Mutating an antibody against ribosome hibernation promoting factor

The binder, an antibody Fv, covers a stretch of beta sheet on ribosome hibernation promoting factor from Betaproteobacteria, along with adjoining loops and the edge of a helix. All structures and binding effects described here are computed, so however plausible they seem, they remain predictions.

Target: MNLKINSRHVEVTPGMREHLEAGFAKIRKHFDHVIDASAFLIVDKAKEKDLRQTAEITIHLKGKELFAQAHHSDLYHAMDAVVDKLERQVVKHKEKIQDHHHEKHLD

Starting design: VH: QVQLQQSGGGLVQPGGSMKIFCAASGFTFSRFLMDWVRQSPEKGLEWVAEILNKVQKYETYYAESVKGRFTITRDDSKSRMSLQMNSLRAEDTGIYYCSGFHNFFDYWGQGTTVTVSS VL: DIQLTQTPLSLPVSLGDQASISCRSSQSFSDNPEDVNLHWYLQKPGQSPKLLIYKATDLQSGVPDRFSGSGSGTDFTLKISSVEAEDLGVYFCSQTSGLLTFGGGTKLEIK

This is the structural model for those sequences.
């Protein structure tokens, strides 16, 4: 399944697309049925050059939305940070599903 | 249901001030980048101002024609955006739209008329 | 700022005609068509602008396939293969690669 990518104040480059798609592939392998997924990139020029390049990933599962955002002075680091945040959410979501299946399989 | 509901506007004399508002419902307002876009018969659609979301520290941008006179602000806890317009000129006359953009979502308010006339 | 210039300013048509509207940018956009942040809006009389085509070529949900977008670099085109009454109004191109800007508009009207 392909990740839809949009942006504001920046055009998505092939490198950005490949980087996000690789990160999404790490997340995607944890789920059987993803309804859709998207990424949103925002670039901002701040006078202080703080951590303002932003990446977001949204994943829609049946009955659930997983969402994370992260920022960094470098957009690729923001992409990595959002993937890390989503992986933690995915682990937590999987633990909830496993607890439900475990309860059903108790002897 | 998604809605951007605008309020304020009306007649003001040159040099005067006015504040217009945009209230959001039916979507996660805090994720959205918010803009004011105005329209006149002479200039068509003209971007006026933008305010980014909290992650971007609410950074603001202004069209050169309004810089220093207009101030865009937002209050995410009330799902509301406003535009303070000072030192108004005849060329500021038009229909003002609020617009929100996030990811693949693009929402517009119904417009409010600002008329700057002596 | 990225300036967008639309032509023509007014486009009188008969129903069923093909229509073509041009948008030229002051700066070149991405070579990859899927990554071009140039968009098309239709504003019908008395309504707010409505997104019609995003990223130069992609139809917004609910937009009929008689609409198409094309172009690259600095030159972009919106086409309507057979104009219907509901297509009348003012078309604007816009871009979001930099600060939001709009073209001057093209009024599609019945002659």
């Amino acid at each position: 399944m392909n990740l839809k990518i949009n942006s504001r104040h920046v055009e998505v480059t092939p490198g950005m697309r490949e980087h996000l798609e690789a990160g999404f592939a790490k997340i995607r392998k944890h789920f059987d049925h993803v309804i859709d997924a998207s990424a949103f990139l925002i670039v901002d020029k701040a006078k202080e050059k703080d951590l303002r390049q932003t990446a977001e990933i949204t994943i829609h599962l049946k009955g659930k939305e997983l969402f994370a955002q992260a920022h960094h002075s470098d957009l690729y680091h923001a992409m990595d940070a959002v993937v890390d945040k989503l992986e933690r959410q995915v682990v937590k979501h999987k633990e909830k599903i496993q607890d439900h299946h475990h309860e059903k399989h108790l002897d | 249901q998604v809605q951007l509901q605008q309020s304020g506007g009306g007649l003001v004399q040159p040099g005067g001030s006015m504040k217009i508002f945009c209230a959001a419902s039916g979507f996660t307002f805090s994720r959205f980048l918010m803009d004011w876009v105005r329209q006149s018969p002479e200039k068509g659609l003209e971007w006026v101002a933008e305010i980014l979301n909290k992650v971007q520290k609410y950074e603001t941008y202004y069209a050169e024609s309004v810089k220093g006179r207009f101030t865009i602000t937002r209050d995410d806890s009330k799902s509301r955006m406003s535009l303070q317009m000072n030192s108004l000129r005849a060329e500021d006359t038009g229909i003002y739209y609020c617009s929100g953009f996030h990811n693949f979502f693009d929402y517009w308010g119904q417009g409010t008329t600002v008329t700057v006339s002596s | 700022d990225i300036q967008l210039t639309q032509t023509p300013l007014s486009l009188p048509v008969s129903l069923g005609d093909q229509a073509s509207i041009s948008c030229r940018s002051s700066q070149s956009f991405s070579d990859n068509p899927e990554d071009v942040n140039l968009h098309w809006y239709l504003q019908k009389p008395g309504q707010s602008p409505k997104l019609l085509i995003y990223k130069a070529t992609d139809l917004q949900s609910g937009v009929p396939d008689r609409f198409s977008g094309s172009g690259s670099g600095t030159d972009f085109t919106l086409k309507i293969s057979s104009v219907e009454a509901e297509d009348l109004g003012v078309y604007f191109c816009s871009q979001t690669s930099g600060l939001l800007t709009f073209g001057g508009g093209t009024k599609l009207e019945i002659k």

HC and LC mark the binder's heavy and light chains, each numbered sequentially. Every step mutates the working design, the best so far.

Step 1. What does HC N53D/Q56G/F104Y do? HC N53 grazes target I42 and E56, HC Q56 lies against target I42 and hydrogen-bonds to R52 and T54, and HC F104 rests on target K4 and N6.

Result: Predicted affinity falls sharply, and the mutations are dropped. No reliable binding pose emerges, so the cause is unclear, although glycine cannot replace glutamine's side-chain contacts.

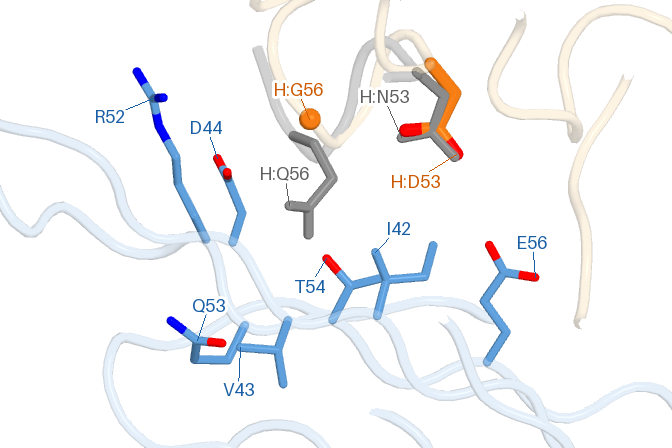
HC Q56G/N53D laid onto the earlier pose near target I42, R52, T54 and E56, with old side chains gray, new ones orange and target residues blue. The close-ups each come from a single predicted structure, whose polar contacts are dashed; some don't hold up in repeat predictions, and the text doesn't count them.

Step 2. How does HC F105D with LC S97T fare? The phenylalanine has no stable target contact, while the serine hydrogen-bonds to target E11 and the V10 backbone.

Result: The pair is predicted to be beneficial and is kept. Threonine loses both bonds but still touches E11, and the LC G98 backbone gains a bond to target H9. These contacts do not clearly explain the gain.

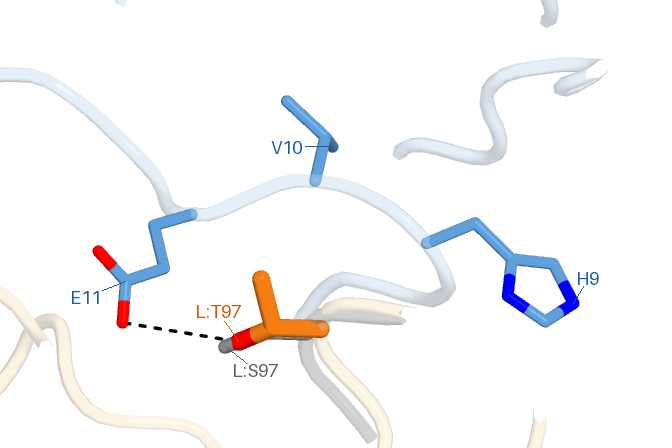
LC S97T beside target H9, V10 and E11.

Step 3. What about HC Q56N with LC T97S? The glutamine reaches target I42, R52 and T54, and the threonine touches target E11.

Result: Predicted affinity decreases, so neither stays. Serine regains its E11 bond, but asparagine, one carbon shorter than glutamine, holds only T54. Lost reach may contribute.

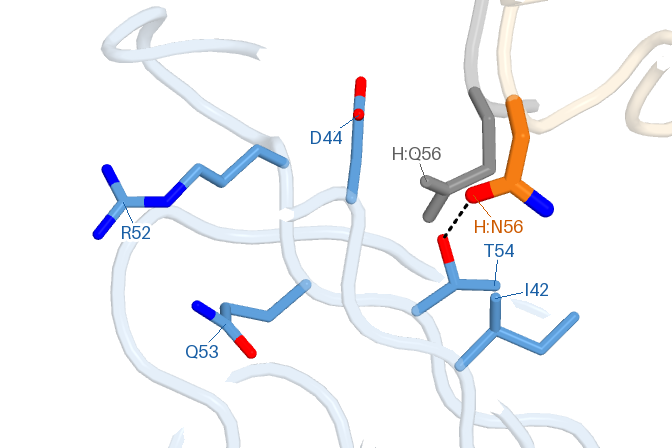
HC Q56N near target I42, R52 and T54.

Step 4. What follows from HC F101L/N103H/D106E? HC F101 contacts target R8 and F40. HC N103 hydrogen-bonds to target N6 and S38 and touches F40, while HC D106 has no lasting contact.

Result: Predicted affinity rises, and all three are carried forward. Leucine retains F40. Histidine keeps asparagine's contacts, adds a hydrogen bond to target E56 and lies against A39, I57 and T58. Its polar ring plausibly fits this mixed surface better, though its effect is not isolated.

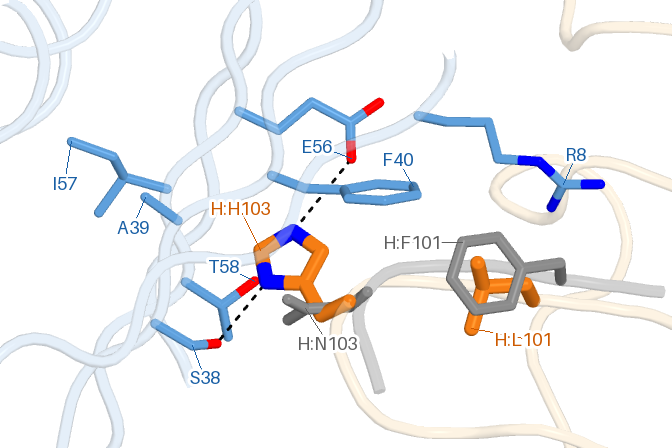
HC N103H/F101L with target R8, S38, F40 and E56.

Step 5. How about HC L52F/L101I with LC N37H? HC L52 brushes target I42, HC L101 touches target F40, and LC N37 hydrogen-bonds to target S7 and the V10 backbone.

Result: The set is expected to hurt badly and is discarded. Without a dependable pose, crowding by either new ring is only a guess.

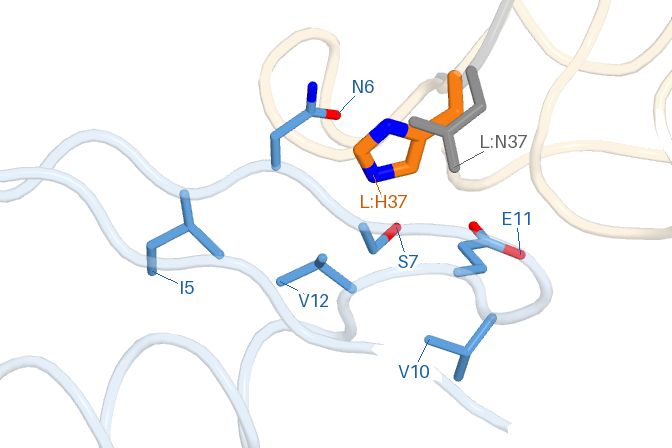
LC N37H near target S7 and V10.

Step 6. What happens with HC F104R and LC L100D? The phenylalanine covers target K4, I5, N6 and S38, and the leucine just reaches target R8.

Result: Predicted affinity falls steeply, and the working design stands. Aspartate forms a salt bridge with R8, but the new arginine only skims N6, and HC H103 loses its backbone bond there. Lost aromatic packing probably outweighs the added charge pair.

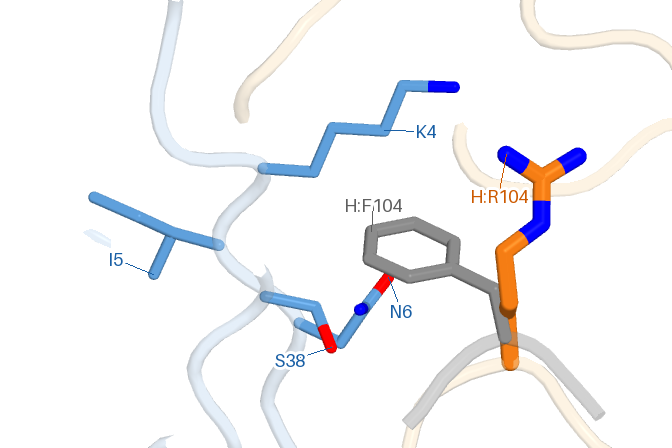
HC F104R with target K4, I5, N6 and S38.

Step 7. What does LC K55R/L100R do? The lysine leans on target N6, and the leucine grazes target R8.

Result: The pair is predicted to be deleterious and is dropped. LC R55 bonds to the target I5 backbone but sits near target R17, while LC R100 approaches target R8. Repulsion between positive charges is a likely cause.

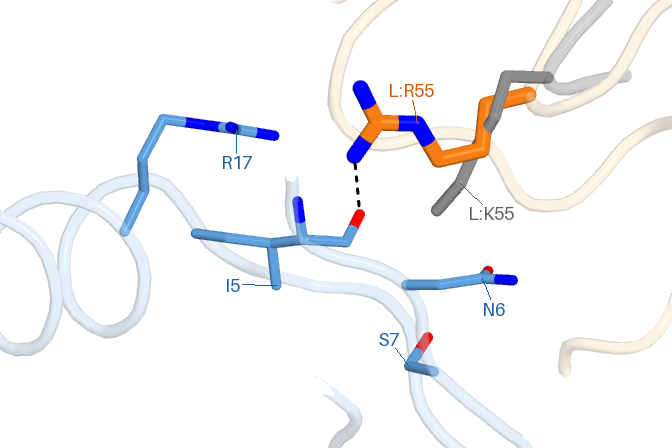
LC K55R near target I5, N6 and R17.

Step 8. How does HC V55I/Q56N with LC D58N compare? The valine touches target Q69 and H71, the glutamine target I42, R52 and T54, and the aspartate nothing consistently.

Result: The set is predicted to be neutral and is not adopted. Isoleucine adds packing against target T54 and A70, while asparagine again holds only T54. Gain and loss may cancel.

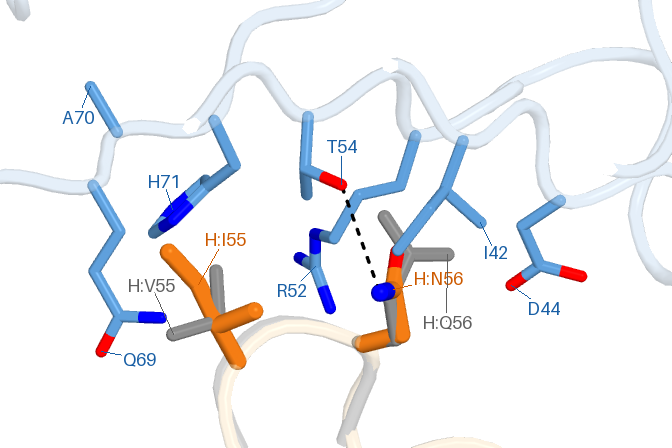
HC V55I/Q56N with target R52, T54, Q69 and H71.

Step 9. What comes of HC L33F/V55T? The leucine sits against target R8, F40 and I42, and the valine against target Q69 and H71.

Result: Predicted affinity decreases greatly, so both are rejected. The new residues keep those neighbors, and threonine bonds to Q69, but hydrogen bonds to target D44 and V10 vanish elsewhere. The bulkier ring may shift the binder.

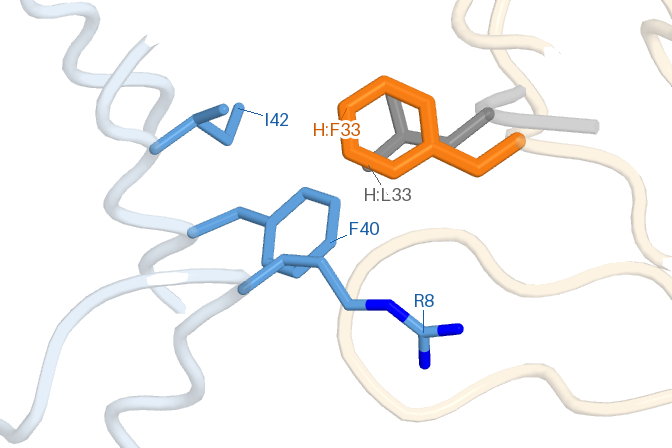
HC L33F beside target R8, F40 and I42.

Step 10. What about HC N53T/V55I with LC V36A? HC N53 hydrogen-bonds to target E56, HC V55 touches target Q69 and H71, and LC V36 has no stable contact.

Result: Predicted affinity increases, and this becomes the working design. Isoleucine again adds target T54 and A70, alanine brushes target E11, and LC Y54 gains a bond to target K4. The broader hydrophobic packing may help offset the loss of asparagine's bond and some contact with target I42 and N6.

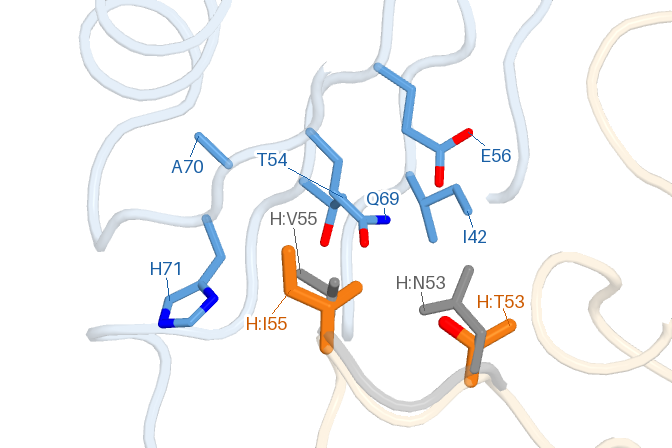
HC V55I/N53T with target T54, E56, Q69 and H71.

Step 11. How does HC L101I with LC L99Y fare? The first leucine rests on target F40, and the second skims target H9.

Result: Predicted affinity is about unchanged, and neither is kept. Both contacts persist, suggesting that isoleucine is tolerated and is not the main problem in step 5.

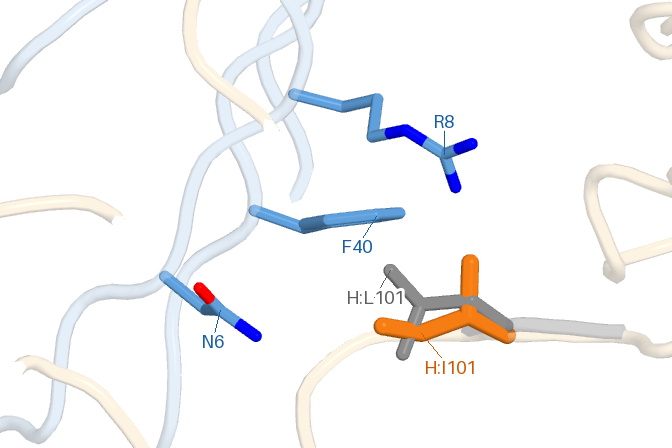
HC L101I near target N6, R8 and F40.

Step 12. What does HC R31W with LC T96D/L99I do? The arginine forms a salt bridge with target E65 and lies on F67. The threonine contacts target R8 and the H9 backbone, and the leucine grazes H9.

Result: The set is expected to hurt and is dropped. Aspartate gains a salt bridge to R8, but tryptophan and isoleucine find no steady partner. Losing the hold on E65 and F67 is the likeliest cost.

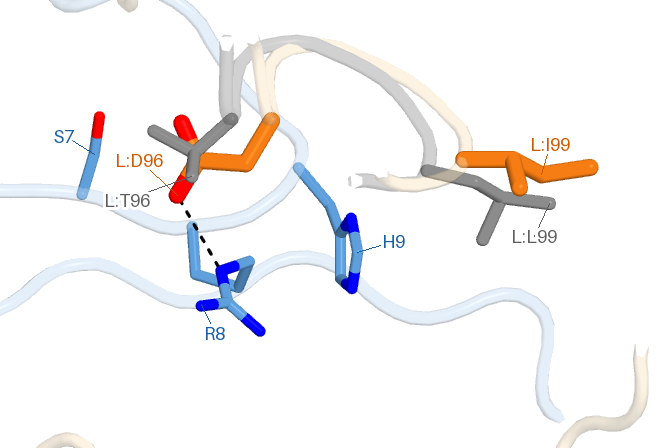
LC T96D/L99I beside target S7, R8 and H9.

Step 13. What happens with HC D35E/I55T/E59Y? The aspartate pairs with target R8, the isoleucine covers target T54 and Q69 through H71, and the glutamate presses against the like-charged target D44.

Result: Predicted affinity falls, so the working design stays. The R8 bridge survives, threonine bonds to Q69 and H71, and tyrosine bonds to the target K45 backbone. These look favorable, but lost packing at T54 and A70 may matter more.

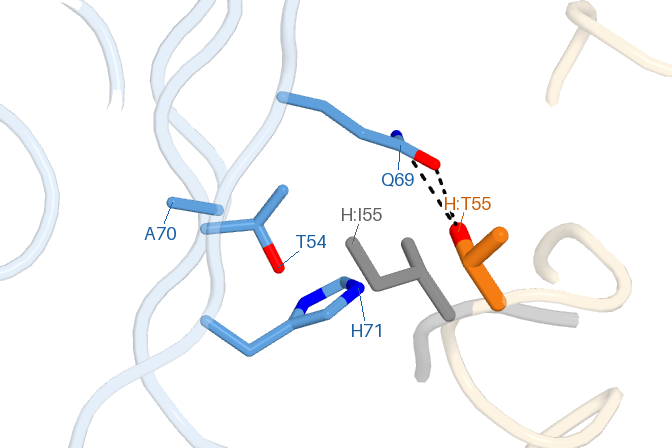
HC I55T with target T54, Q69, A70 and H71.

Step 14. How about HC L101M/F104Y with LC F29Y? HC L101 touches target F40, HC F104 covers target K4, I5, N6 and S38, and LC F29 meets target E11.

Result: The set is predicted to be deleterious and is discarded. The F40 and E11 contacts remain, but HC Y104 loses I5 and N6, perhaps because its hydroxyl displaces the ring.

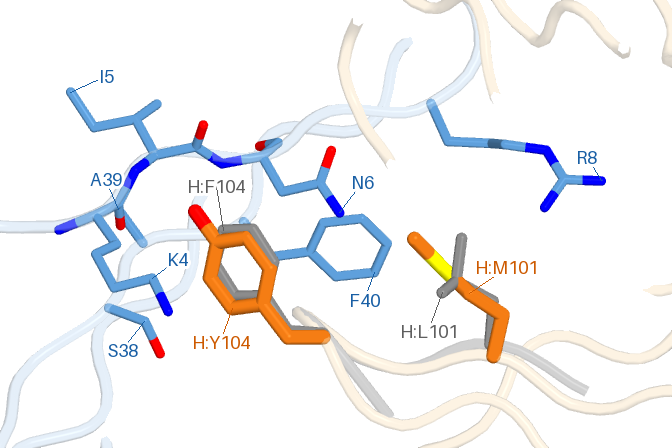
HC F104Y/L101M near target K4, I5, N6 and F40.

Step 15. What follows from HC R31K/E50Q with LC F29P? The arginine holds target E65 and F67, the glutamate pairs with target R8 and bonds to H9, and the phenylalanine touches target E11.

Result: Predicted affinity decreases sharply, and none is kept. Glutamine retains the H9 bond, but R8 loses its salt bridges to both this position and HC D35. Lysine only grazes F67, and proline E11. Losing three charge pairs probably explains much of the fall.

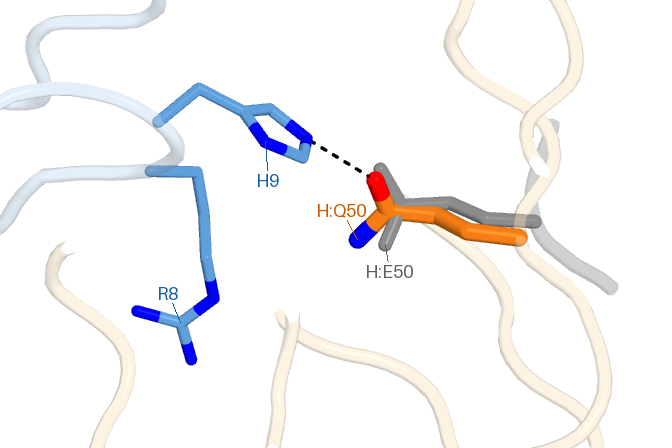
HC E50Q beside target R8 and H9.

Step 16. What does LC D35N/T96L do? The aspartate forms a salt bridge with target R17, and the threonine contacts target R8 and the H9 backbone.

Result: The pair is predicted to be neutral and is left out. Asparagine hydrogen-bonds to R17 and touches target V12, possibly compensating for the lost charge, while leucine preserves threonine's contacts.

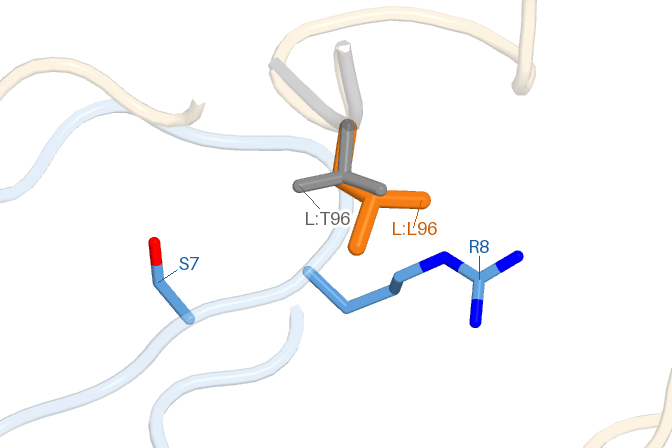
LC T96L near target S7 and R8.

The best design comes from step 10 and carries HC N53T/V55I/F101L/N103H/F105D/D106E and LC V36A/S97T. Its interface is modelled confidently, and its predicted affinity is far above that of the start.

Final design: VH: QVQLQQSGGGLVQPGGSMKIFCAASGFTFSRFLMDWVRQSPEKGLEWVAEILTKIQKYETYYAESVKGRFTITRDDSKSRMSLQMNSLRAEDTGIYYCSGLHHFDEYWGQGTTVTVSS VL: DIQLTQTPLSLPVSLGDQASISCRSSQSFSDNPEDANLHWYLQKPGQSPKLLIYKATDLQSGVPDRFSGSGSGTDFTLKISSVEAEDLGVYFCSQTTGLLTFGGGTKLEIK

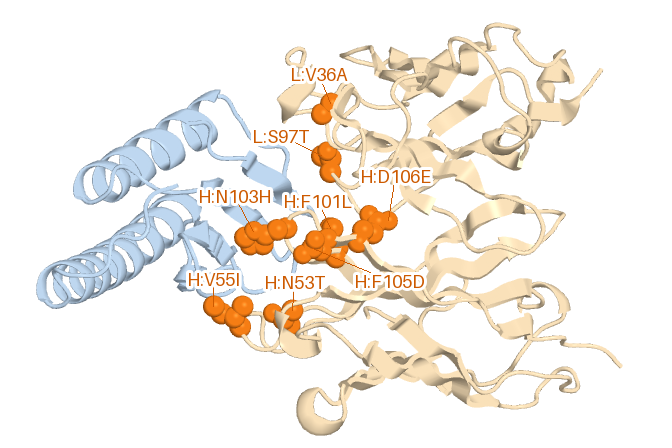
The final complex, with the target pale blue, the binder pale orange and side chains that differ from the start as orange spheres.

The predictions favor acidic residues at HC 35 and 50 around target R8, and arginine at HC 31 facing target E65 and F67. Across the sheet they favor isoleucine at HC 55, glutamine's reach at HC 56, leucine or isoleucine at HC 101, histidine at HC 103 and phenylalanine at HC 104. LC N37 and the backbone of LC 96 to 98 supply hydrogen bonds along target S7 to V10.

Because the mutations come in groups, individual preferences are inferred. With that caution, the predictions argue against arginine near target R8 or R17, a large ring at HC 33, polar replacements at HC 55 or 104, and giving up established packing or salt bridges for a new polar contact.